Mutations in a minibinder against a GXWXG domain-containing protein

The binder covers a patch of helices, loops and short stretches of strand on a GXWXG domain-containing protein from Lichtheimiaceae, a surface that mixes hydrophobic and charged side chains. The binder has 67 residues and meets this patch with two helices and the loop between them. All structures and binding changes described here are computed, and none is measured in the laboratory.

Target sequence: MAPTPEEKFAQLIIKKDDPVDPSVEEEIYNQLKPIEPKFLFGKWDGGCLNDGHAEIPGLKEIRWVGINFFSERDVEPVVVLNDAGEHVWYEKLGRAQLRQVMFRGVLSTAMLYDDIPTIDHLRYVNDDLVMGASDIKGSEENGIFYFFLQRQKNN

Starting binder sequence: MYERLLRLARRAFRRYRRRRPGRSNPFGSPADFFYLRALAWRAAVNPDGRPELLREFDEVLRAIERR

Here is the predicted structure of the unmutated complex.
Amino acid sequence: MAPTPEEKFAQLIIKKDDPVDPSVEEEIYNQLKPIEPKFLFGKWDGGCLNDGHAEIPGLKEIRWVGINFFSERDVEPVVVLNDAGEHVWYEKLGRAQLRQVMFRGVLSTAMLYDDIPTIDHLRYVNDDLVMGASDIKGSEENGIFYFFLQRQKNN
Amino acid sequence: MYERLLRLARRAFRRYRRRRPGRSNPFGSPADFFYLRALAWRAAVNPDGRPELLREFDEVLRAIERR
Repeated sequence: MAPTPEEKFAQLIIKKDDPVDPSVEEEIYNQLKPIEPKFLFGKWDGGCLNDGHAEIPGLKEIRWVGINFFSERDVEPVVVLNDAGEHVWYEKLGRAQLRQVMFRGVLSTAMLYDDIPTIDHLRYVNDDLVMGASDIKGSEENGIFYFFLQRQKNN
Repeated sequence: MYERLLRLARRAFRRYRRRRPGRSNPFGSPADFFYLRALAWRAAVNPDGRPELLREFDEVLRAIERR
């Protein structure tokens, strides 16, 4: 039985450090279902696959770990680890909001930064996992940056 | 303006990484590519704030170059 795109992606993130071709991510992403803004409310851990994207070194440099979605109009898009290992909002990159945006023929929820020209288009993998396509204005030659978010457990 | 400032930011960060491979920055470090890129955009789209934003862009860029 052939795996669904959702199952394929879930398997890829288990071995997220293994090299992956961005075309595999694109093929999976394009088959995923939309989500509504309220699906995202809560705190999510972030990560990406080892696809060689130019964005990856910068994310490691700041120790990016997630996104906090408080409401449609109140999003902390860059959450990092401080020197004490605590999750903190990286204030220098500001806040964001959620809107429904048509992207590659699918109307899904996107995260729009308030004052940075980046749009993150999010799609459904499972109830606790979404895949994102980050479209970074000025960096089009690097292709879309693909990432994932895993819903934090309530502890 | 944005594209020119972004090219400067990318060049500085690539050189910085060659000098300091594999290490994350201390929290709050000025050697921060994403902040430099954000400043480039903010300066490009905000004429009233541009002088201050370009001064901060230059300060962050110099900090990256000195590291």

Initially, the binder's first helix lies along target P57, G58 and K137 to S139. Its loop touches target E61, R63 and Y90, with binder F27 resting on target V80, N82 and V88. Its second helix reaches from target E55 to K92 and D115. Each design is compared with the reference, the best binder so far, which at first is the starting sequence.

Design 1. Mutating Y to E at position 35 is predicted to diminish binding greatly. In the second helix, binder Y35 packs against target K92. The glutamate keeps that contact and adds a salt bridge, but the pose shifts and binder R10 and F13 lose contacts. An exposed ion pair may be a poor substitute for an aromatic ring lying along the lysine.

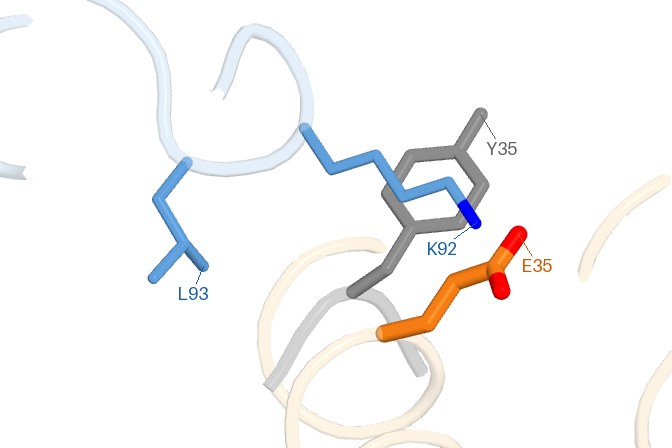
Y to E at position 35 beside target K92 and L93, with the old side chain gray, the new one orange and target residues blue. Dashes in these pictures mark polar contacts in a single prediction; the description keeps to bonds found in a majority of the models.

Design 2. Together, P to M at position 26 and F to W at position 34 sharply diminish predicted binding. Binder F34, in the second helix, sits in a largely hydrophobic pocket formed by target E55, G58, L59, I62 and L93. Tryptophan keeps these partners and hydrogen-bonds to E55, but the binder moves, possibly to accommodate the larger ring. The loop mutation removes only a faint contact, though it could also alter the backbone.

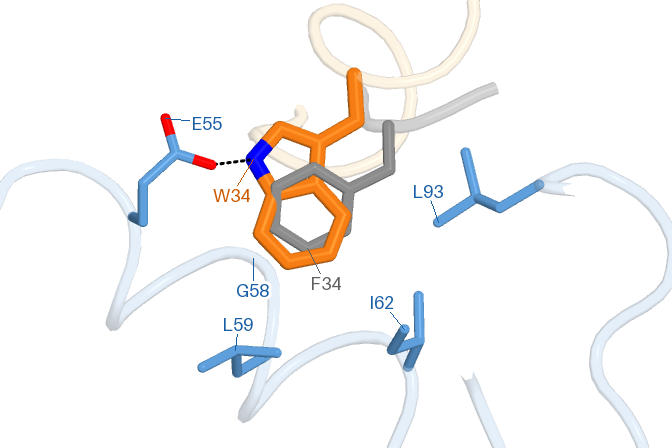
F to W at position 34, with target E55, G58, L59, I62 and L93.

Design 3. With R to K at position 23 and F to Q at position 34, binding is predicted to diminish. Binder Q34 hydrogen-bonds to target E55 but no longer packs against L59, I62 or L93, and the pose shifts. Loop position 23 loses only a marginal contact with target E61, so the poorly filled pocket is the likelier cause.

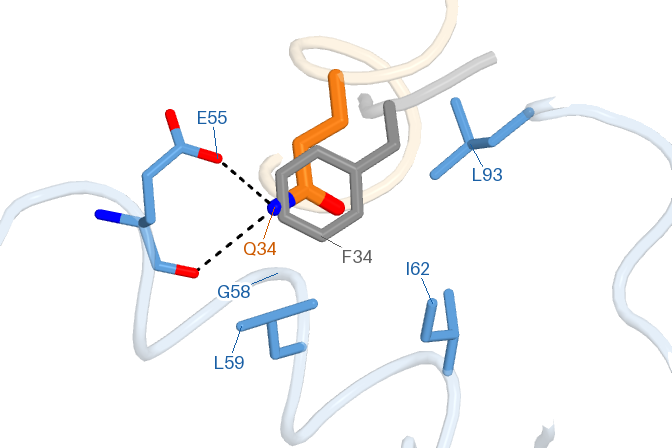
F to Q at position 34, with target E55, G58, L59, I62 and L93.

Design 4. Combining F to Y at position 13 with R to Q at position 42 diminishes predicted binding. In the first helix, binder Y13 only grazes target P57 and G58, where phenylalanine packs. In the second, Q42 still touches target D115 but lacks arginine's salt bridge to it and hydrogen bond to the target K92 backbone. Either loss could matter.

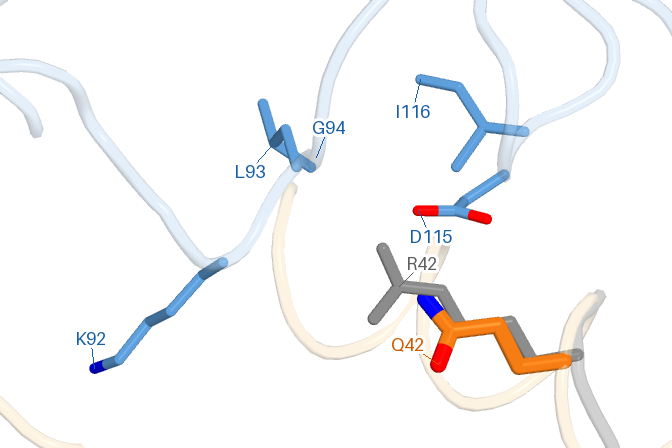
R to Q at position 42, with target K92, G94 and D115.

Design 5. On its own, R to Q at position 42 is also predicted to diminish binding. The glutamine hardly reaches target D115, and a new salt bridge between binder D32 and target K92 does not compensate. Arginine's length and charge appear to let it link D115 with the K92 backbone.

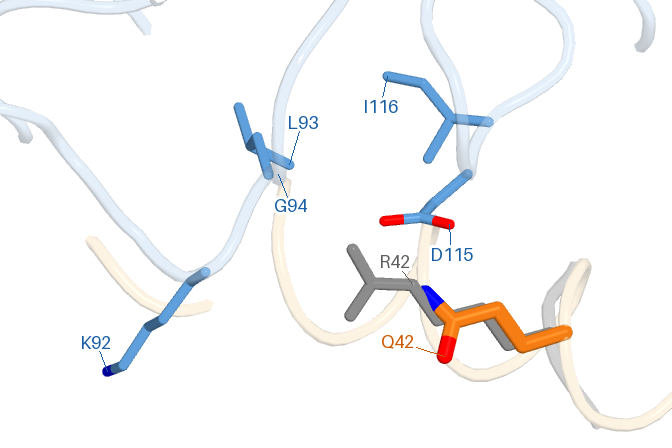
R to Q at position 42 as a single mutation, with target K92, G94 and D115.

Design 6. Mutating R to F at position 37 is predicted to diminish binding severely. Binder R37, in the second helix, forms a salt bridge with target E55, which phenylalanine cannot make. The mutant has no reliable placement on the target, so its contacts cannot be read.

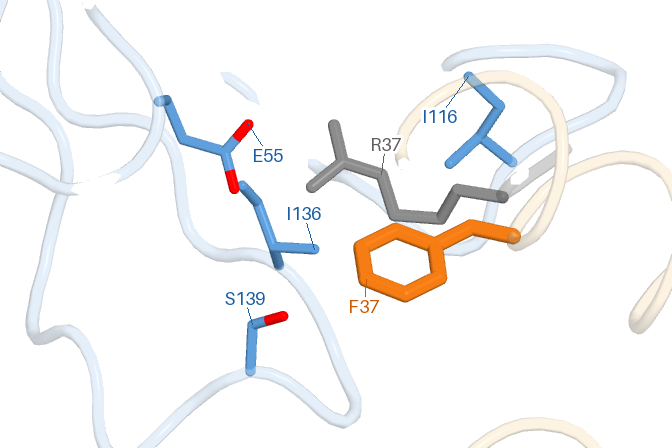
R to F at position 37, with target E55, I116, I136 and S139.

Design 7. The pair Y to H at position 2 and D to W at position 32 greatly diminishes predicted binding. In the reference, binder Y2 hydrogen-bonds to the target K137 backbone, and D32 in the binder's loop hydrogen-bonds to target Y90. Histidine may be too short and tryptophan too bulky, but the pose is uncertain and neither mutation is isolated.

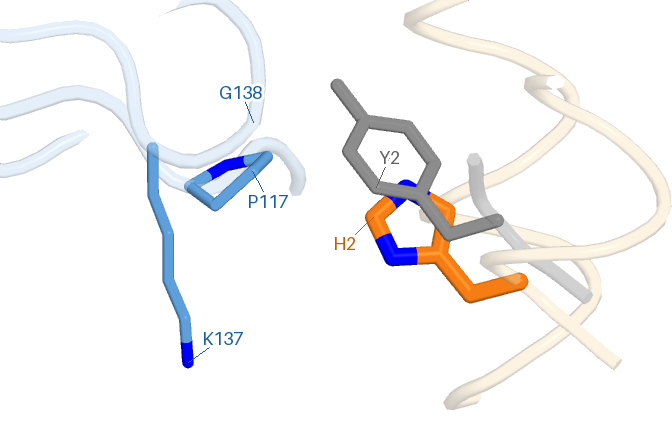
Y to H at position 2, with target P117, K137 and G138.

Design 8. Mutating S to Q at position 24 and N to T at position 25 is predicted to boost binding. In the binder's loop, Q24 packs against target R63 but loses serine's contact with E61. Binder T25 keeps the backbone hydrogen bonds to target E61 and R63 while giving up a further bond to E61, and binder F13 leaves target P57 and G58. These losses do not explain the gain, though the pair may better support the loop's shape. Both mutations enter the reference.

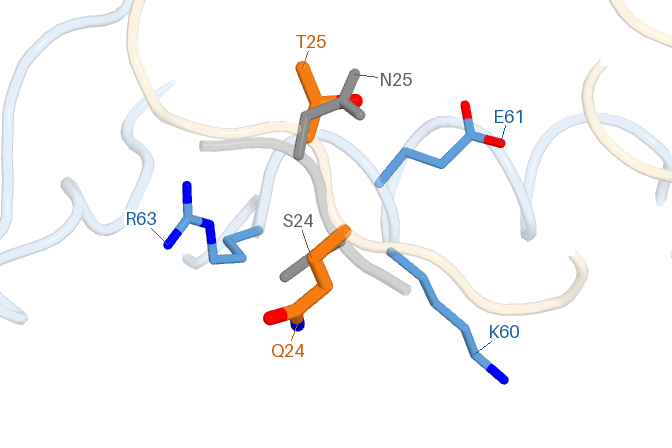
S to Q at position 24 and N to T at position 25, with target K60, E61 and R63.

Design 9. Predicted binding is essentially unchanged by F to Y at position 13 with D to N at position 32. Binder F13 now only brushes target E61, whereas tyrosine packs against it and hydrogen-bonds to it and to the G58 backbone. Binder N32 loses aspartate's hydrogen bond and packing with target Y90. The effects may cancel, and neither mutation is kept.

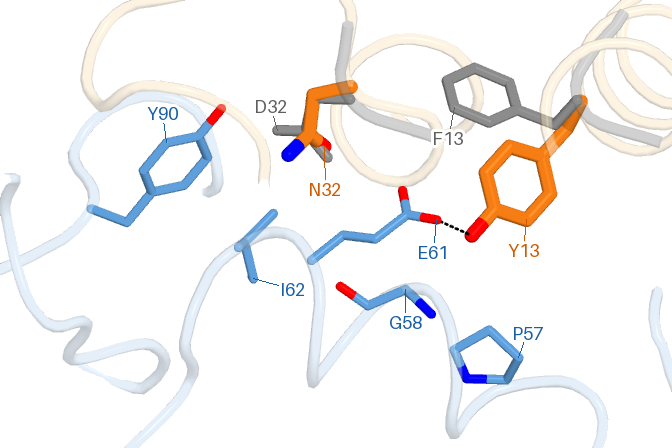
F to Y at position 13 and D to N at position 32, with target G58, E61, I62 and Y90.

Design 10. Mutating F to I at position 34 is predicted to diminish binding. Isoleucine retains most of the pocket contacts but misses target I62. The pose shifts, and binder R17 loses its hold on target P57 and E61. Hydrophobicity alone seems insufficient here without the reach and flat shape of the phenyl ring.

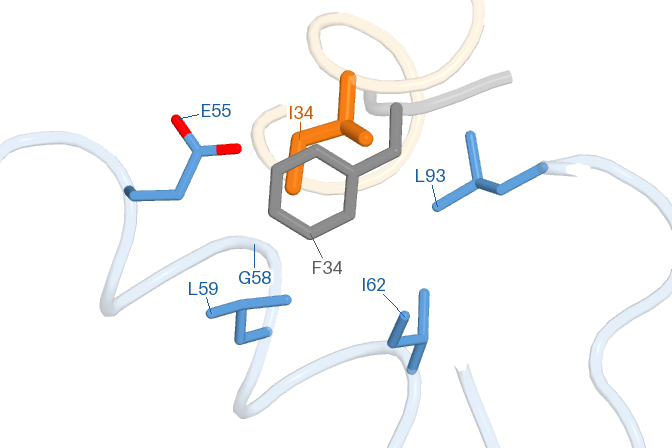
F to I at position 34, with target E55, G58, L59, I62 and L93.

Design 11. With R to Y at position 42, predicted binding diminishes steeply. No dependable pose emerges to compare with arginine's bonds to target D115 and the K92 backbone. Tyrosine, like glutamine, is uncharged, which supports the inference that this position needs a positive partner for D115.

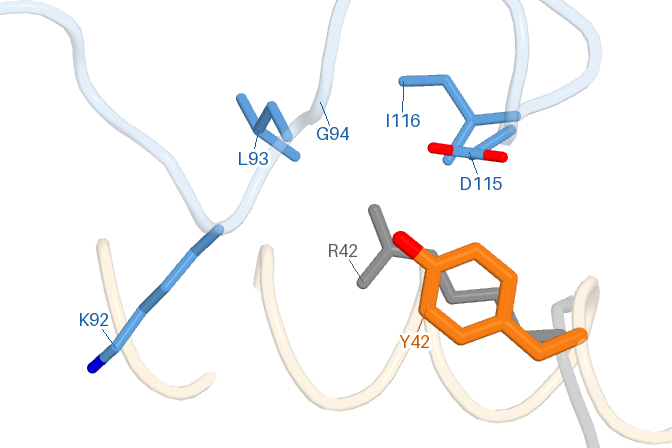
R to Y at position 42, with target K92, G94 and D115.

Design 12. Mutating R to N at position 17 diminishes predicted binding. In the reference, binder R17 extends from the first helix to pack against target P57 and form a salt bridge with E61. The short, neutral asparagine only skims P57, suggesting that reach, charge or both are needed.

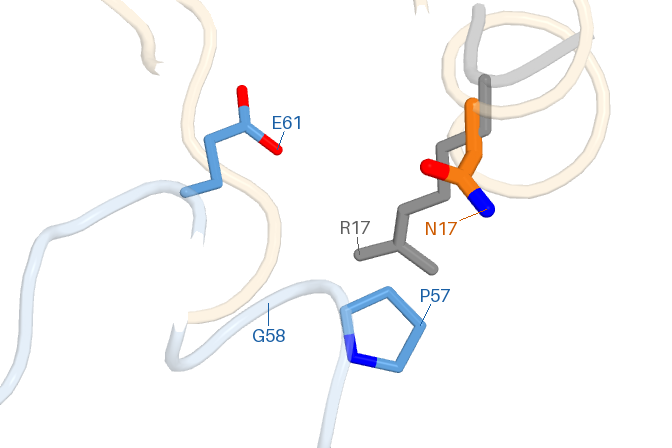
R to N at position 17, with target P57, G58 and E61.

Design 13. The mutation D to K at position 32 is predicted to diminish binding strongly. Lysine loses aspartate's hydrogen bond and packing with target Y90 and finds no stable partner. The binder shifts, and its R10 and R17 lose contacts. A long, positive side chain may be unwelcome so near target K92.

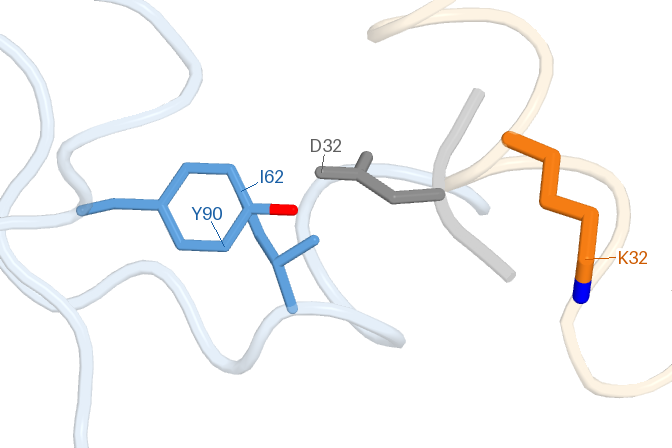
D to K at position 32, with target I62 and Y90.

Design 14. Pairing F to L at position 34 with R to E at position 37 greatly diminishes predicted binding. Binder L34 keeps the hydrophobic pocket contacts but loses target E55. Binder E37 replaces the salt bridge to E55 with a nearby like charge. Repulsion is a plausible cause, although the leucine may contribute.

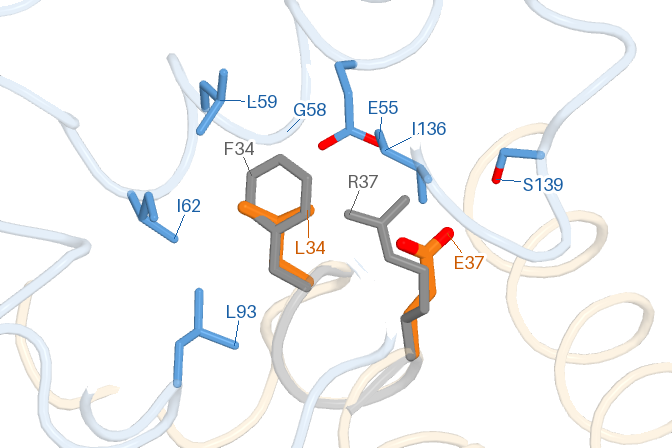
F to L at position 34 and R to E at position 37, with target E55, L59, I62 and L93.

Design 15. With F to M at position 13 and R to H at position 17, binding is predicted to diminish greatly. Neither new side chain holds a lasting target contact, and binder Q24 and T25 lose their contacts with target E61 and R63. Since F13 contributes little contact in the reference, losing arginine's salt bridge to E61 may matter more.

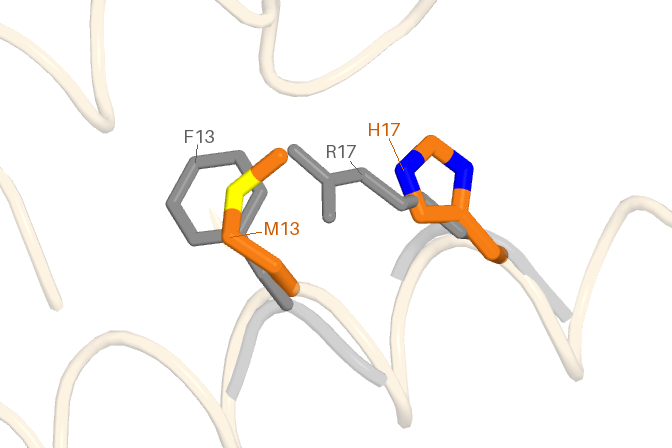
F to M at position 13 and R to H at position 17, with the old binder laid onto the new pose and no target residue close enough to draw.

Design 16. Mutating R to K at position 37 is predicted to diminish binding by a large margin. Lysine preserves the salt bridge with target E55, so the local contact does not explain the result. Elsewhere, binder R17 and T25 lose bonds to target E61, and R42 stops packing against target D115. Arginine's broad guanidinium group may set a geometry that charge alone cannot.

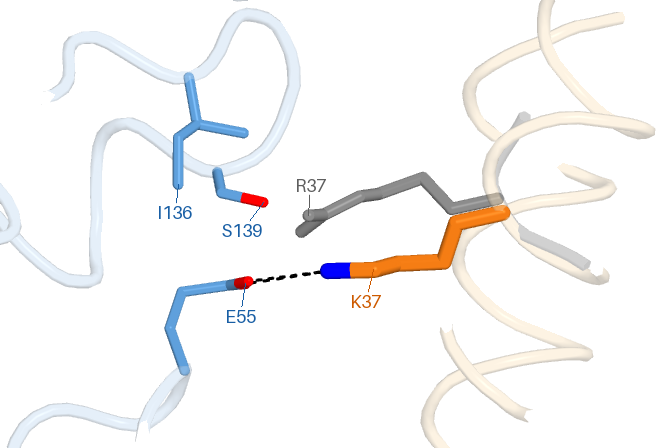
R to K at position 37, with target E55, I136 and S139.

Design 17. Mutating P to G at position 30 is predicted to boost binding. This loop proline has no persistent target contact, and glycine only brushes target Y90 and K92. Direct contacts therefore explain little, but a freer backbone may let the loop settle against the target. The mutation enters the reference.

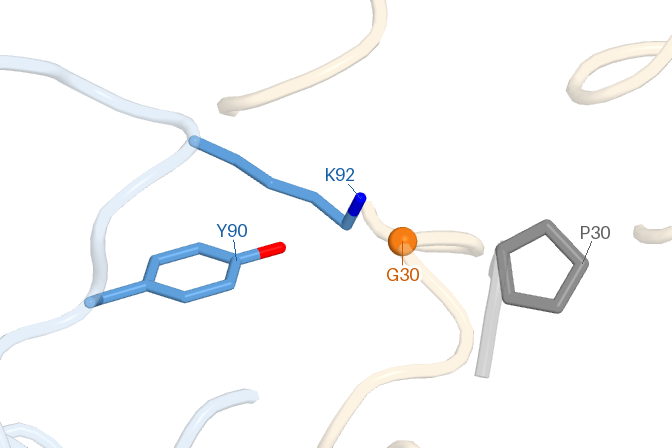
P to G at position 30, with target Y90 and K92.

Design 17 is the best overall, carrying S to Q at position 24, N to T at position 25 and P to G at position 30. Its interface is modelled with confidence, and its predicted binding is far stronger than that of the starting binder.

Final binder sequence: MYERLLRLARRAFRRYRRRRPGRQTPFGSGADFFYLRALAWRAAVNPDGRPELLREFDEVLRAIERR

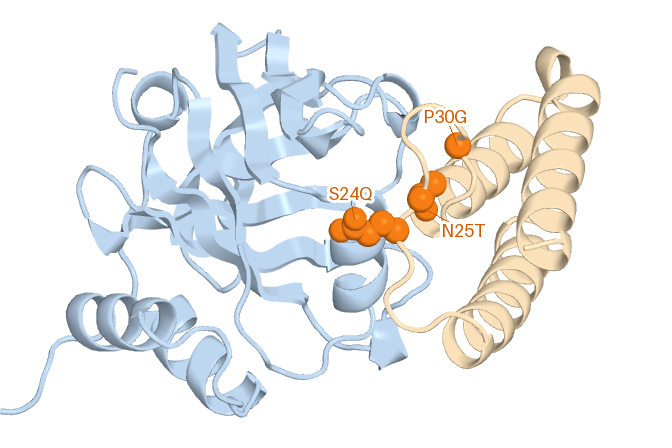
The final complex, with the target pale blue, the binder pale orange and side chains that differ from the start as orange spheres.

For this target, the predictions favor a second helix with phenylalanine at position 34 to fill the pocket at target L59, I62 and L93, tyrosine at 35 against target K92, and arginines at 37 and 42 for target E55 and D115. In the first helix they favor arginine at 17, reaching target P57 and E61. In the loop they favor aspartate at 32 beside target Y90, glutamine and threonine together at 24 and 25 along target E61 and R63, and glycine at 30. Binder L6, R10, F27, A38 and W41 also contact the target but are never varied, and Y2 changes only in a pair, so their individual importance is unknown.

The predictions disfavor replacing the arginines at 17, 37 and 42, even with lysine at 37, and disfavor lysine at 32 or glutamate at 35. Every design that replaces F34 fares worse, though only isoleucine is tried alone. An added hydrogen bond or salt bridge does not ensure better predicted binding, and both gains come from loop mutations that add little or no direct contact.